The surface this nanobody covers on its target, a bacterial C_GCAxxG_C_C family protein, consists mostly of loops, where methionine and valine side chains lie among glycines that leave the backbone accessible.

Target sequence: MNRSDLGAELKRSHNCCQAVLLAFEDLLPYDRESLLLLGSTFGSGMGGMMGTCGALIGAEMVLGVLSKQTRGMNPTSRKLFQAFEEKCGASRCIDLKGVVTGHMLCSCEDCVRNAIELVDEIL

Starting nanobody: QLQLVESGGGLVQAGGSMRLSCAASGSVSGYIMGWHRQAPGKQRELVAAIEGDVTIYDDSVKGRFTISRDNTKNTVYLQMNSLKVEDTAVYYCARFDFGKGNRIYWGQGTQVTVSS

Predicted complex (target, then binder):
Amino acid sequence: MNRSDLGAELKRSHNCCQAVLLAFEDLLPYDRESLLLLGSTFGSGMGGMMGTCGALIGAEMVLGVLSKQTRGMNPTSRKLFQAFEEKCGASRCIDLKGVVTGHMLCSCEDCVRNAIELVDEIL
Amino acid sequence: QLQLVESGGGLVQAGGSMRLSCAASGSVSGYIMGWHRQAPGKQRELVAAIEGDVTIYDDSVKGRFTISRDNTKNTVYLQMNSLKVEDTAVYYCARFDFGKGNRIYWGQGTQVTVSS
């Protein structure tokens, strides 16, 4: 099972951020419980619908850890952010889920797949 | 299949109040629930949404409308106060399922007509 498909499966039992983090578990220097805790607050648009998609947040975390750079990451982060918006249609959970428009732009599983694929493409 | 049935619509004079109800055939707890409206010749647009204790309102209804729910009755409400002619629309209840197939379930709608 490739990483993006693993993330989509993990989304069935975790929030979007946790799903992305766990899909990269083998590459990250943290145990599973730490990844679950780190991602726990990024469900449902940070608990309020209006926040950034948890899949994108998880992807940004993975990008930071795997890049091993503690500074100078804004251009790379912007690239990930912009690519996610282009591929999924928006960055906020409320917009992706179609709460405002009544039309879902990108499913939660596809947001996770897309986020994972974009991390792979950037690294 | 989840069914959502709106009720409580009708004719009301401007400045009046009306309460809409949405009875769900399944749980409303744990989901984003919403009210949308569609005026003649316009696109359906968000009125209000609720998830847990968090509520969101379109700017045009803030301070006048209140969304709430009763999880034990699987029912969502929209209290509409200080009604205006421009609030005339068909009002739809929605449940946004993101954990089991990523679906939006819609009711059939209830007409609200505000006369001057």

Every structure and outcome here is computed, not measured in an assay. Numbering runs sequentially along each chain, without an antibody scheme. Substituted residues are always the binder's, and the residues they contact are the target's.

## Design 1

Ile56 in CDR2 rests against the target's Met49, Met50 and Ile94, and Phe98 in CDR3 against Lys97 and Met104. Could arginine in place of Ile56 and tryptophan in place of Phe98 cost the binder some grip?

No, the predicted grip stays about as before, and the starting design is kept. Arg56 retains only Met50, while Trp98 meets Lys97 and Cys108, so gains and losses may cancel.

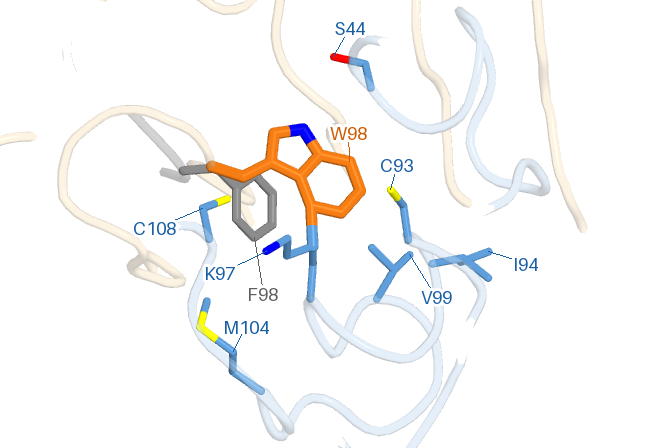
Tryptophan in place of Phe98 near Lys97, Met104 and Cys108, with the old side chain gray, the new one orange and target residues blue. Dashes in these pictures mark polar contacts in a single prediction; the text counts only contacts that most of the models share.

## Design 2

Gly99 and Gly101 in CDR3 make no lasting contact with the target. Do asparagine in place of Gly99 and proline in place of Gly101 compromise binding?

No, they are a predicted improvement, and both carry forward. Asn99 only grazes Glu109 and Pro101 finds no steady partner, so contacts explain little. Replacing two flexible glycines may steady the loop.

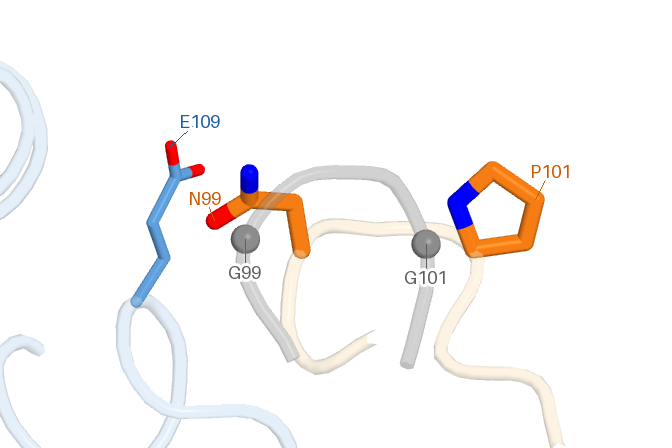
Asparagine and proline in place of Gly99 and Gly101 near target Glu109, with the old binder laid onto the new pose.

## Design 3

Ile32 in CDR1 lies against Met49 and Val99, which Ala49 in CDR2 just brushes. Good or bad for binding: glutamate in place of Ile32 and arginine in place of Ala49?

Very bad, by prediction. The binder cannot be placed reliably, so its new contacts are unknown. Two charged groups probably suit this hydrophobic patch poorly.

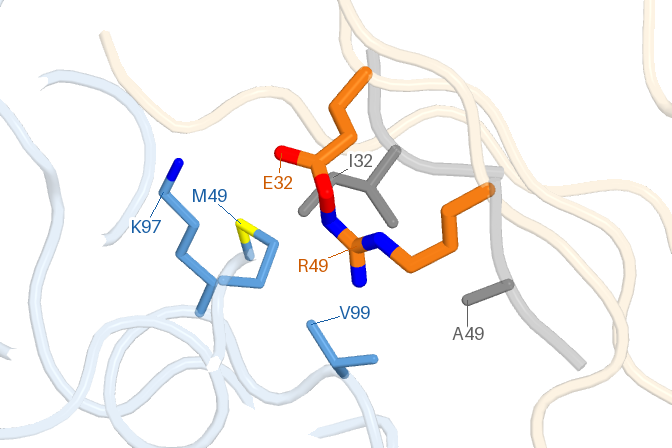
Glutamate and arginine in place of Ile32 and Ala49, with target Met49, Lys97 and Val99.

## Design 4

In CDR3, Asn99 grazes Glu109, and Asn102 rests on Met104 and Ser107. Do glycine in place of Asn99 and aspartate in place of Asn102 strengthen or weaken the complex?

They are predicted to do neither, and are not kept. Asp102, similar in shape to asparagine, holds both partners and adds a hydrogen bond to Ser107, while Gly99 gives up only a marginal contact.

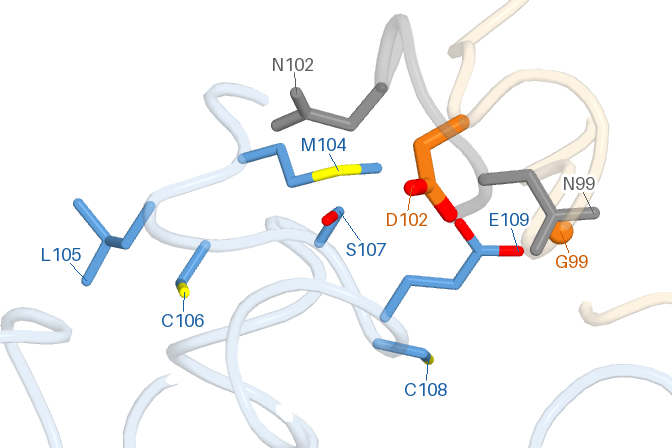
Glycine and aspartate in place of Asn99 and Asn102, with target Met104, Ser107 and Glu109.

## Design 5

Ile32 and, lightly, Ala49 meet Met49 and Val99, while Phe96 in CDR3 covers Gly98 and Val99. With glutamate in place of Ile32, serine in place of Ala49 and methionine in place of Phe96, is the binder better, worse or the same as the best design so far?

Far worse in the prediction, with no trustworthy pose. Both designs containing Glu32 fare badly, which casts suspicion on that charge, though neither tests it alone.

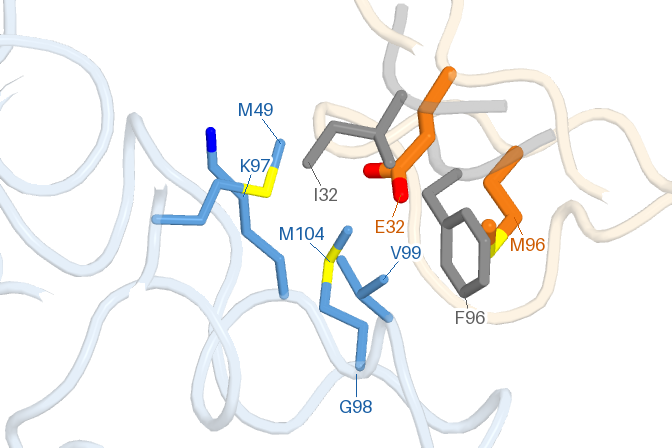
Glutamate and methionine in place of Ile32 and Phe96, with target Met49, Gly98 and Val99.

## Design 6

Ile56 now touches Met49, and Asn99 grazes Glu109. Phe98 lies against Lys97, Met104 and Cys108, sharing a backbone hydrogen bond with the last. Could leucine in place of Ile56, serine in place of Phe98 and glutamine in place of Asn99 loosen the grip?

No, the predicted grip tightens, and all three carry forward. Leu56 meets Met50 and Ile94, and Gln99 still brushes Glu109. Ser98 keeps Lys97, Cys108 and the backbone bond, suggesting that this position needs no aromatic ring.

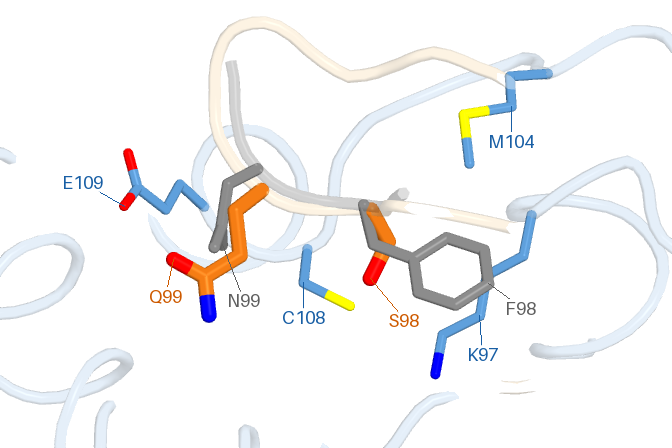
Serine and glutamine in place of Phe98 and Asn99, with target Lys97, Cys108 and Glu109.

## Design 7

Ser98 sits against Lys97 and Cys108, while Arg103, also in CDR3, skims Met104. Do arginine in place of Ser98 and tyrosine in place of Arg103 compromise binding?

Yes, predicted binding suffers severely. Arg98 keeps the backbone bond but lies against Ser44, Tyr103 has no steady partner, and the binder's Asn102 leaves Ser107. A long, positive side chain may fit poorly beside the target's Lys97.

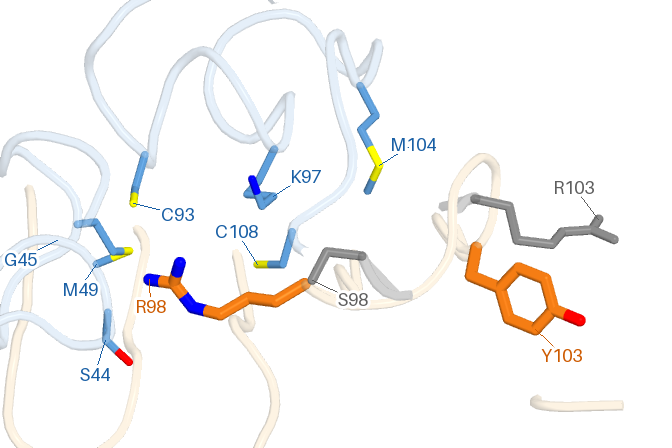
Arginine and tyrosine in place of Ser98 and Arg103, with target Ser44, Lys97, Met104 and Cys108.

## Design 8

In CDR3, Asp97 skims Met104, Ser98 bonds to Cys108, and Ile104 covers Gly102 and Met104. Good or bad for binding: glutamate in place of Asp97, glycine in place of Ser98 and threonine in place of Ile104?

Bad, as modelled. Glu97 reaches Met104 and Ser107 and bonds to the Cys108 backbone, but Gly98 loses its own bond, Thr104 makes only glancing contacts, and the binder's Leu56 leaves Met50. A looser loop with less hydrophobic surface may outweigh the gains.

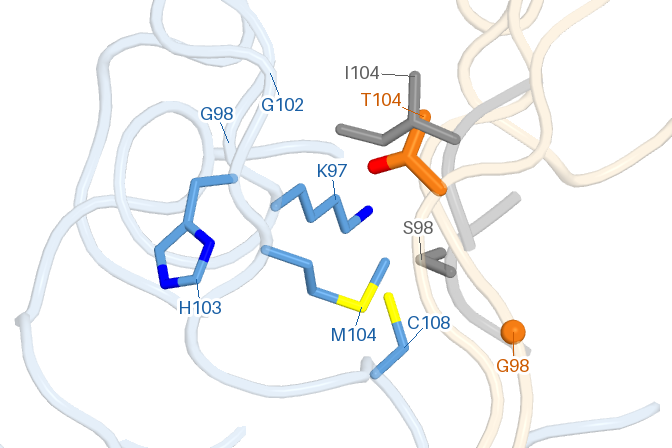
Glycine and threonine in place of Ser98 and Ile104, with target Gly102, Met104 and Cys108.

## Design 9

Lys100 in CDR3 lies near the target's likewise positive Arg113, Asn102 touches Met104 and Ser107, and Ile104 covers Gly102 and Met104. Do glutamates in place of Lys100 and Asn102, with valine in place of Ile104, strengthen or weaken the complex?

They greatly weaken the predicted complex. None of the new residues holds a contact, and the binder's Ser98 loses Cys108, although its Pro101 gains Ser107. CDR3 seems to shift, overwhelming any relief from charge repulsion.

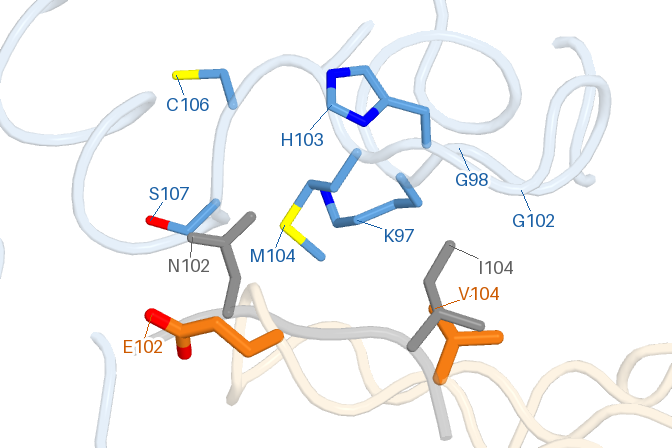
Glutamate and valine in place of Asn102 and Ile104, with target Gly102, Met104 and Ser107.

## Design 10

Val54 in CDR2 touches Gly48, Phe96 covers Gly98 and Val99, and Ile104 covers Gly102 and Met104. Is a design with alanine in place of Val54, leucine in place of Phe96 and valine in place of Ile104 better, worse or the same?

Worse, by prediction. Ala54 moves to Gly47, Leu96 touches only lightly, and Val104 keeps just Gly102. The binder's Ile32 trades Met49 and Val99 for Lys97, and its framework His36 loses a hydrogen bond to the Val99 backbone. Smaller side chains apparently let the binder slide, and new bonds elsewhere do not compensate.

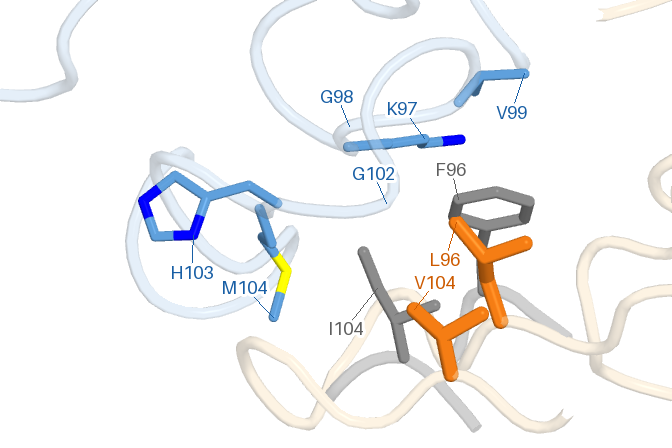
Leucine and valine in place of Phe96 and Ile104, with target Gly98, Val99, Gly102 and Met104.

## Design 11

Glu51 in CDR2 hydrogen-bonds to Ser44 and touches Met49, while Ser98 bonds to Cys108. Could aspartate in place of Glu51 and phenylalanine in place of Ser98 cost some grip?

Yes, the predicted grip loosens. Asp51 keeps Met49 but seems too short to reach Ser44, and Phe98 gains Met104 but lacks the backbone bond. Either missing bond could matter.

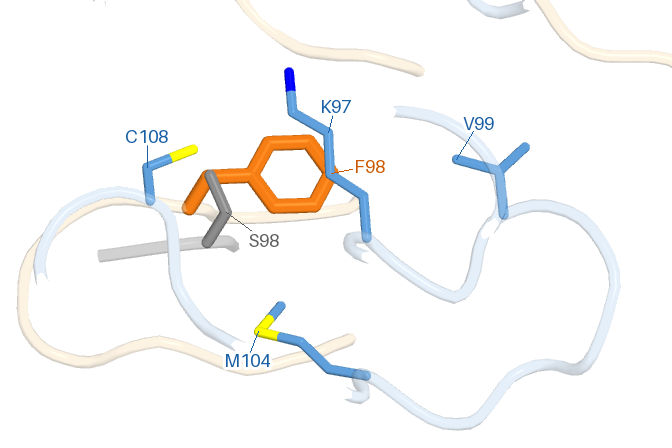
Phenylalanine in place of Ser98, with target Lys97, Met104 and Cys108.

## Design 12

Gln99 only brushes Glu109, as Arg103 does Met104. Do asparagine in place of Gln99 and glycine in place of Arg103 compromise binding relative to the best design so far?

No, predicted binding improves, and both carry forward. Asn99 hydrogen-bonds to Lys11 and settles against Glu109. Gly103 still skims Met104, while the binder's Asn102 eases away from Met104 and Ser107. The shorter amide may fit better, or glycine may let the loop adjust.

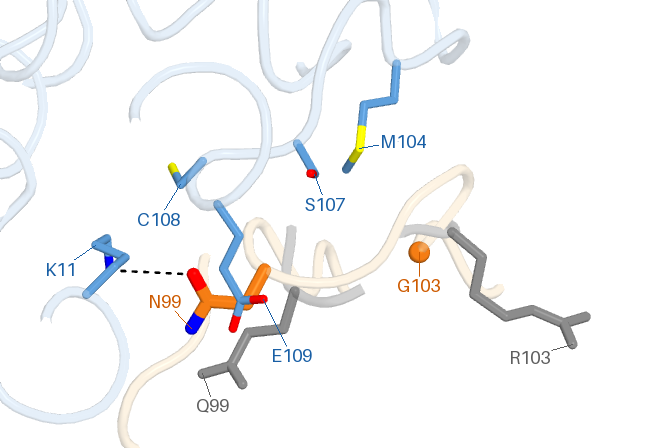
Asparagine and glycine in place of Gln99 and Arg103, with target Lys11, Met104 and Glu109.

## Design 13

Asp97 skims Met104, Ser98 touches Lys97 and bonds to Cys108, and Pro101 now rests on Ser107. Good or bad for binding: isoleucine in place of Asp97, valine in place of Ser98 and threonine in place of Pro101?

Bad, as computed. Ile97 adds no contact, Val98 keeps the backbone bond, Thr101 touches only lightly, and the binder's Glu51 comes off Met49. Three beta-branched residues and the loss of proline may alter the loop's shape.

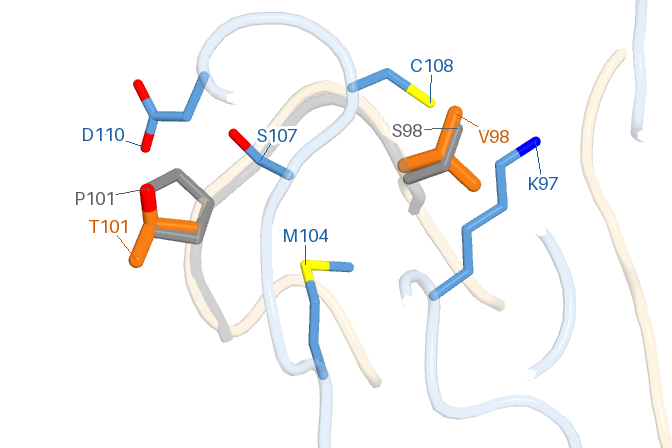
Valine and threonine in place of Ser98 and Pro101, with target Lys97, Ser107 and Cys108.

## Design 14

Phe96 covers Gly98 and Val99, and Asp97 skims Met104. Do glutamine in place of Phe96 and tryptophan in place of Asp97 strengthen or weaken the complex?

They are predicted to weaken it greatly. Gln96 bonds to the Lys97 backbone, and Trp97 merely grazes Met104. Despite new contacts elsewhere, the binder's Ile32 and Glu51 leave Met49, and its His36 loses the Val99 bond. The resemblance to the Leu96 design suggests that the phenyl ring helps seat the binder.

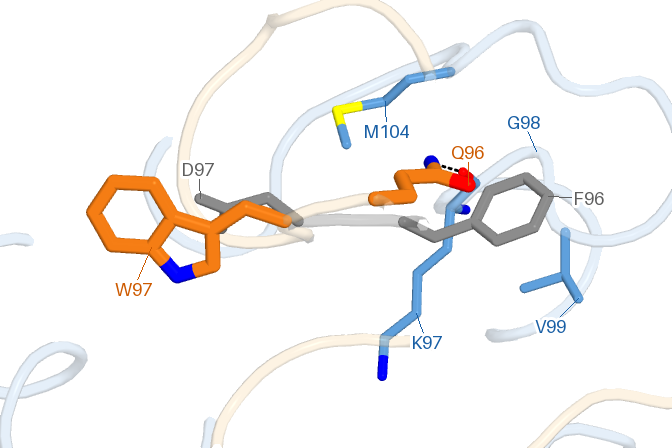
Glutamine and tryptophan in place of Phe96 and Asp97, with target Lys97, Gly98, Val99 and Met104.

## Design 15

Lys100 now brushes Met104 and Ser107, and Asn102 just Met104. Is a design with tyrosine in place of Lys100 and serine in place of Asn102 better, worse or the same?

About the same in the prediction, so neither is kept. Tyr100 grazes Glu109, and Ser102 grazes Met104 and Ser107. Exchanging such light contacts probably matters little.

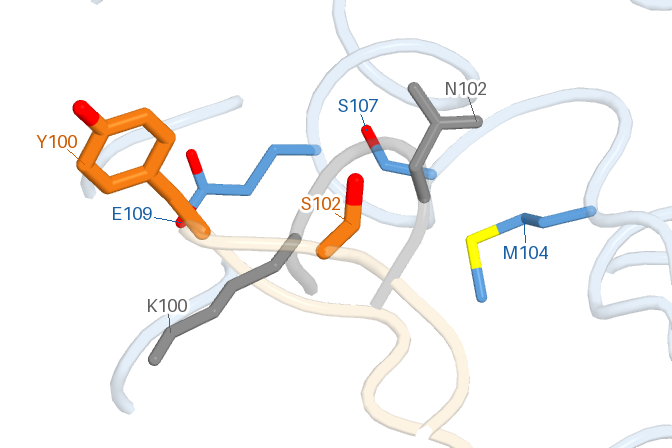
Tyrosine and serine in place of Lys100 and Asn102, with target Met104, Ser107 and Glu109.

## Design 16

Ile32 lies against Met49 and Val99, Asn99 meets Lys11 and Glu109, and Pro101 rests on Ser107. Could glutamine in place of Ile32, aspartate in place of Asn99 and alanine in place of Pro101 cost some grip?

Yes, the modelled grip loosens. Asp99 forms a salt bridge with Lys11 but leaves Glu109, Ala101 touches only lightly, and the binder's framework Leu46 loses Val99. Gln32 keeps both partners, though its polar amide may suit them less well.

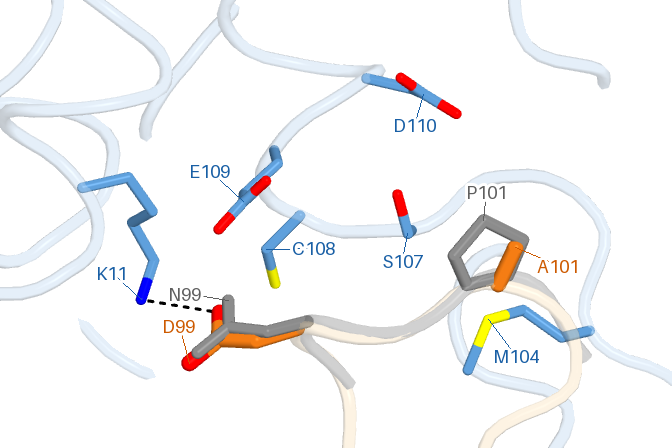
Aspartate and alanine in place of Asn99 and Pro101, with target Lys11, Ser107 and Glu109.

## Design 17

Ala49 touches Met49, Leu56 touches Met50, and Asn99 meets Lys11 and Glu109. Do isoleucine in place of Ala49, valine in place of Leu56 and tyrosine in place of Asn99 compromise binding?

Yes, predicted binding falls sharply. Tyr99 hydrogen-bonds with Ala8, Arg12, Ser107 and Glu109, and Ile49 gains the target's Val99, but the binder's Leu46 loses it and Val56 only grazes Gly48 and Met50. These contacts hardly explain so large a loss, though crowding by Ile49 is possible.

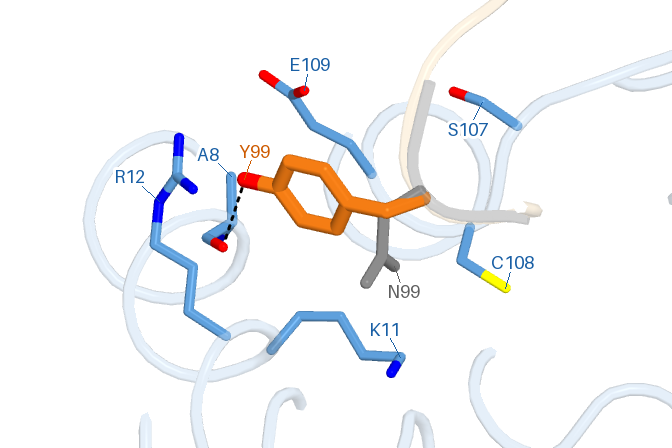
Tyrosine in place of Asn99, with target Ala8, Lys11, Arg12 and Glu109.

## What the predictions favor

Design 12 is the best overall, with a confidently modelled interface and far better predicted binding than the start. It differs from the start by Leu56, Ser98, Asn99, Pro101 and Gly103.

Its sequence: QLQLVESGGGLVQAGGSMRLSCAASGSVSGYIMGWHRQAPGKQRELVAAIEGDVTLYDDSVKGRFTISRDNTKNTVYLQMNSLKVEDTAVYYCARFDSNKPNGIYWGQGTQVTVSS

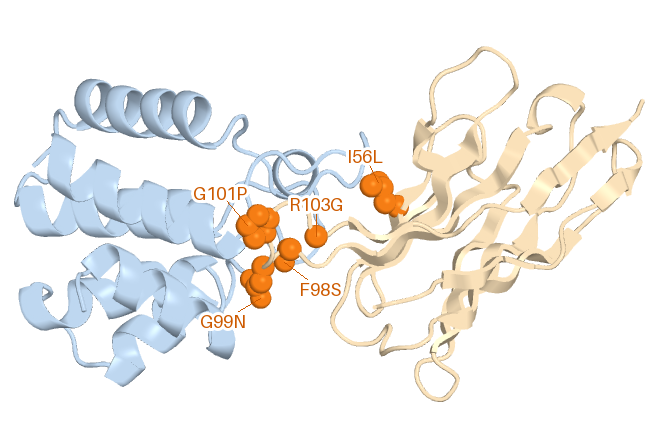
The whole final complex, with the target pale blue, the binder pale orange and side chains that differ from the start as orange spheres.

Since every design combines substitutions, preferences at single positions are inferences. The predictions favor a hydrophobic center over the target's Met49, Met50 and Val99, built from the binder's Ile32, Leu46, small Ala49, Leu56 and aromatic Phe96, with Ile104 covering the target's Gly102 and Met104. Hydrogen bonds accompany it, from the binder's His36 to the Val99 backbone and from its Glu51 to Ser44.

In CDR3 they favor a small serine at 98 with its backbone bonded to Cys108, asparagine at 99 facing Lys11, proline at 101 and glycine at 103, while 100 and 102 tolerate some change. They disfavor designs that put charge at binder positions 32 or 49, enlarge 49, place arginine at 98, or shrink 51, 96 or 104. Extra polar contacts at the rim do not appear to repay a disturbed hydrophobic center.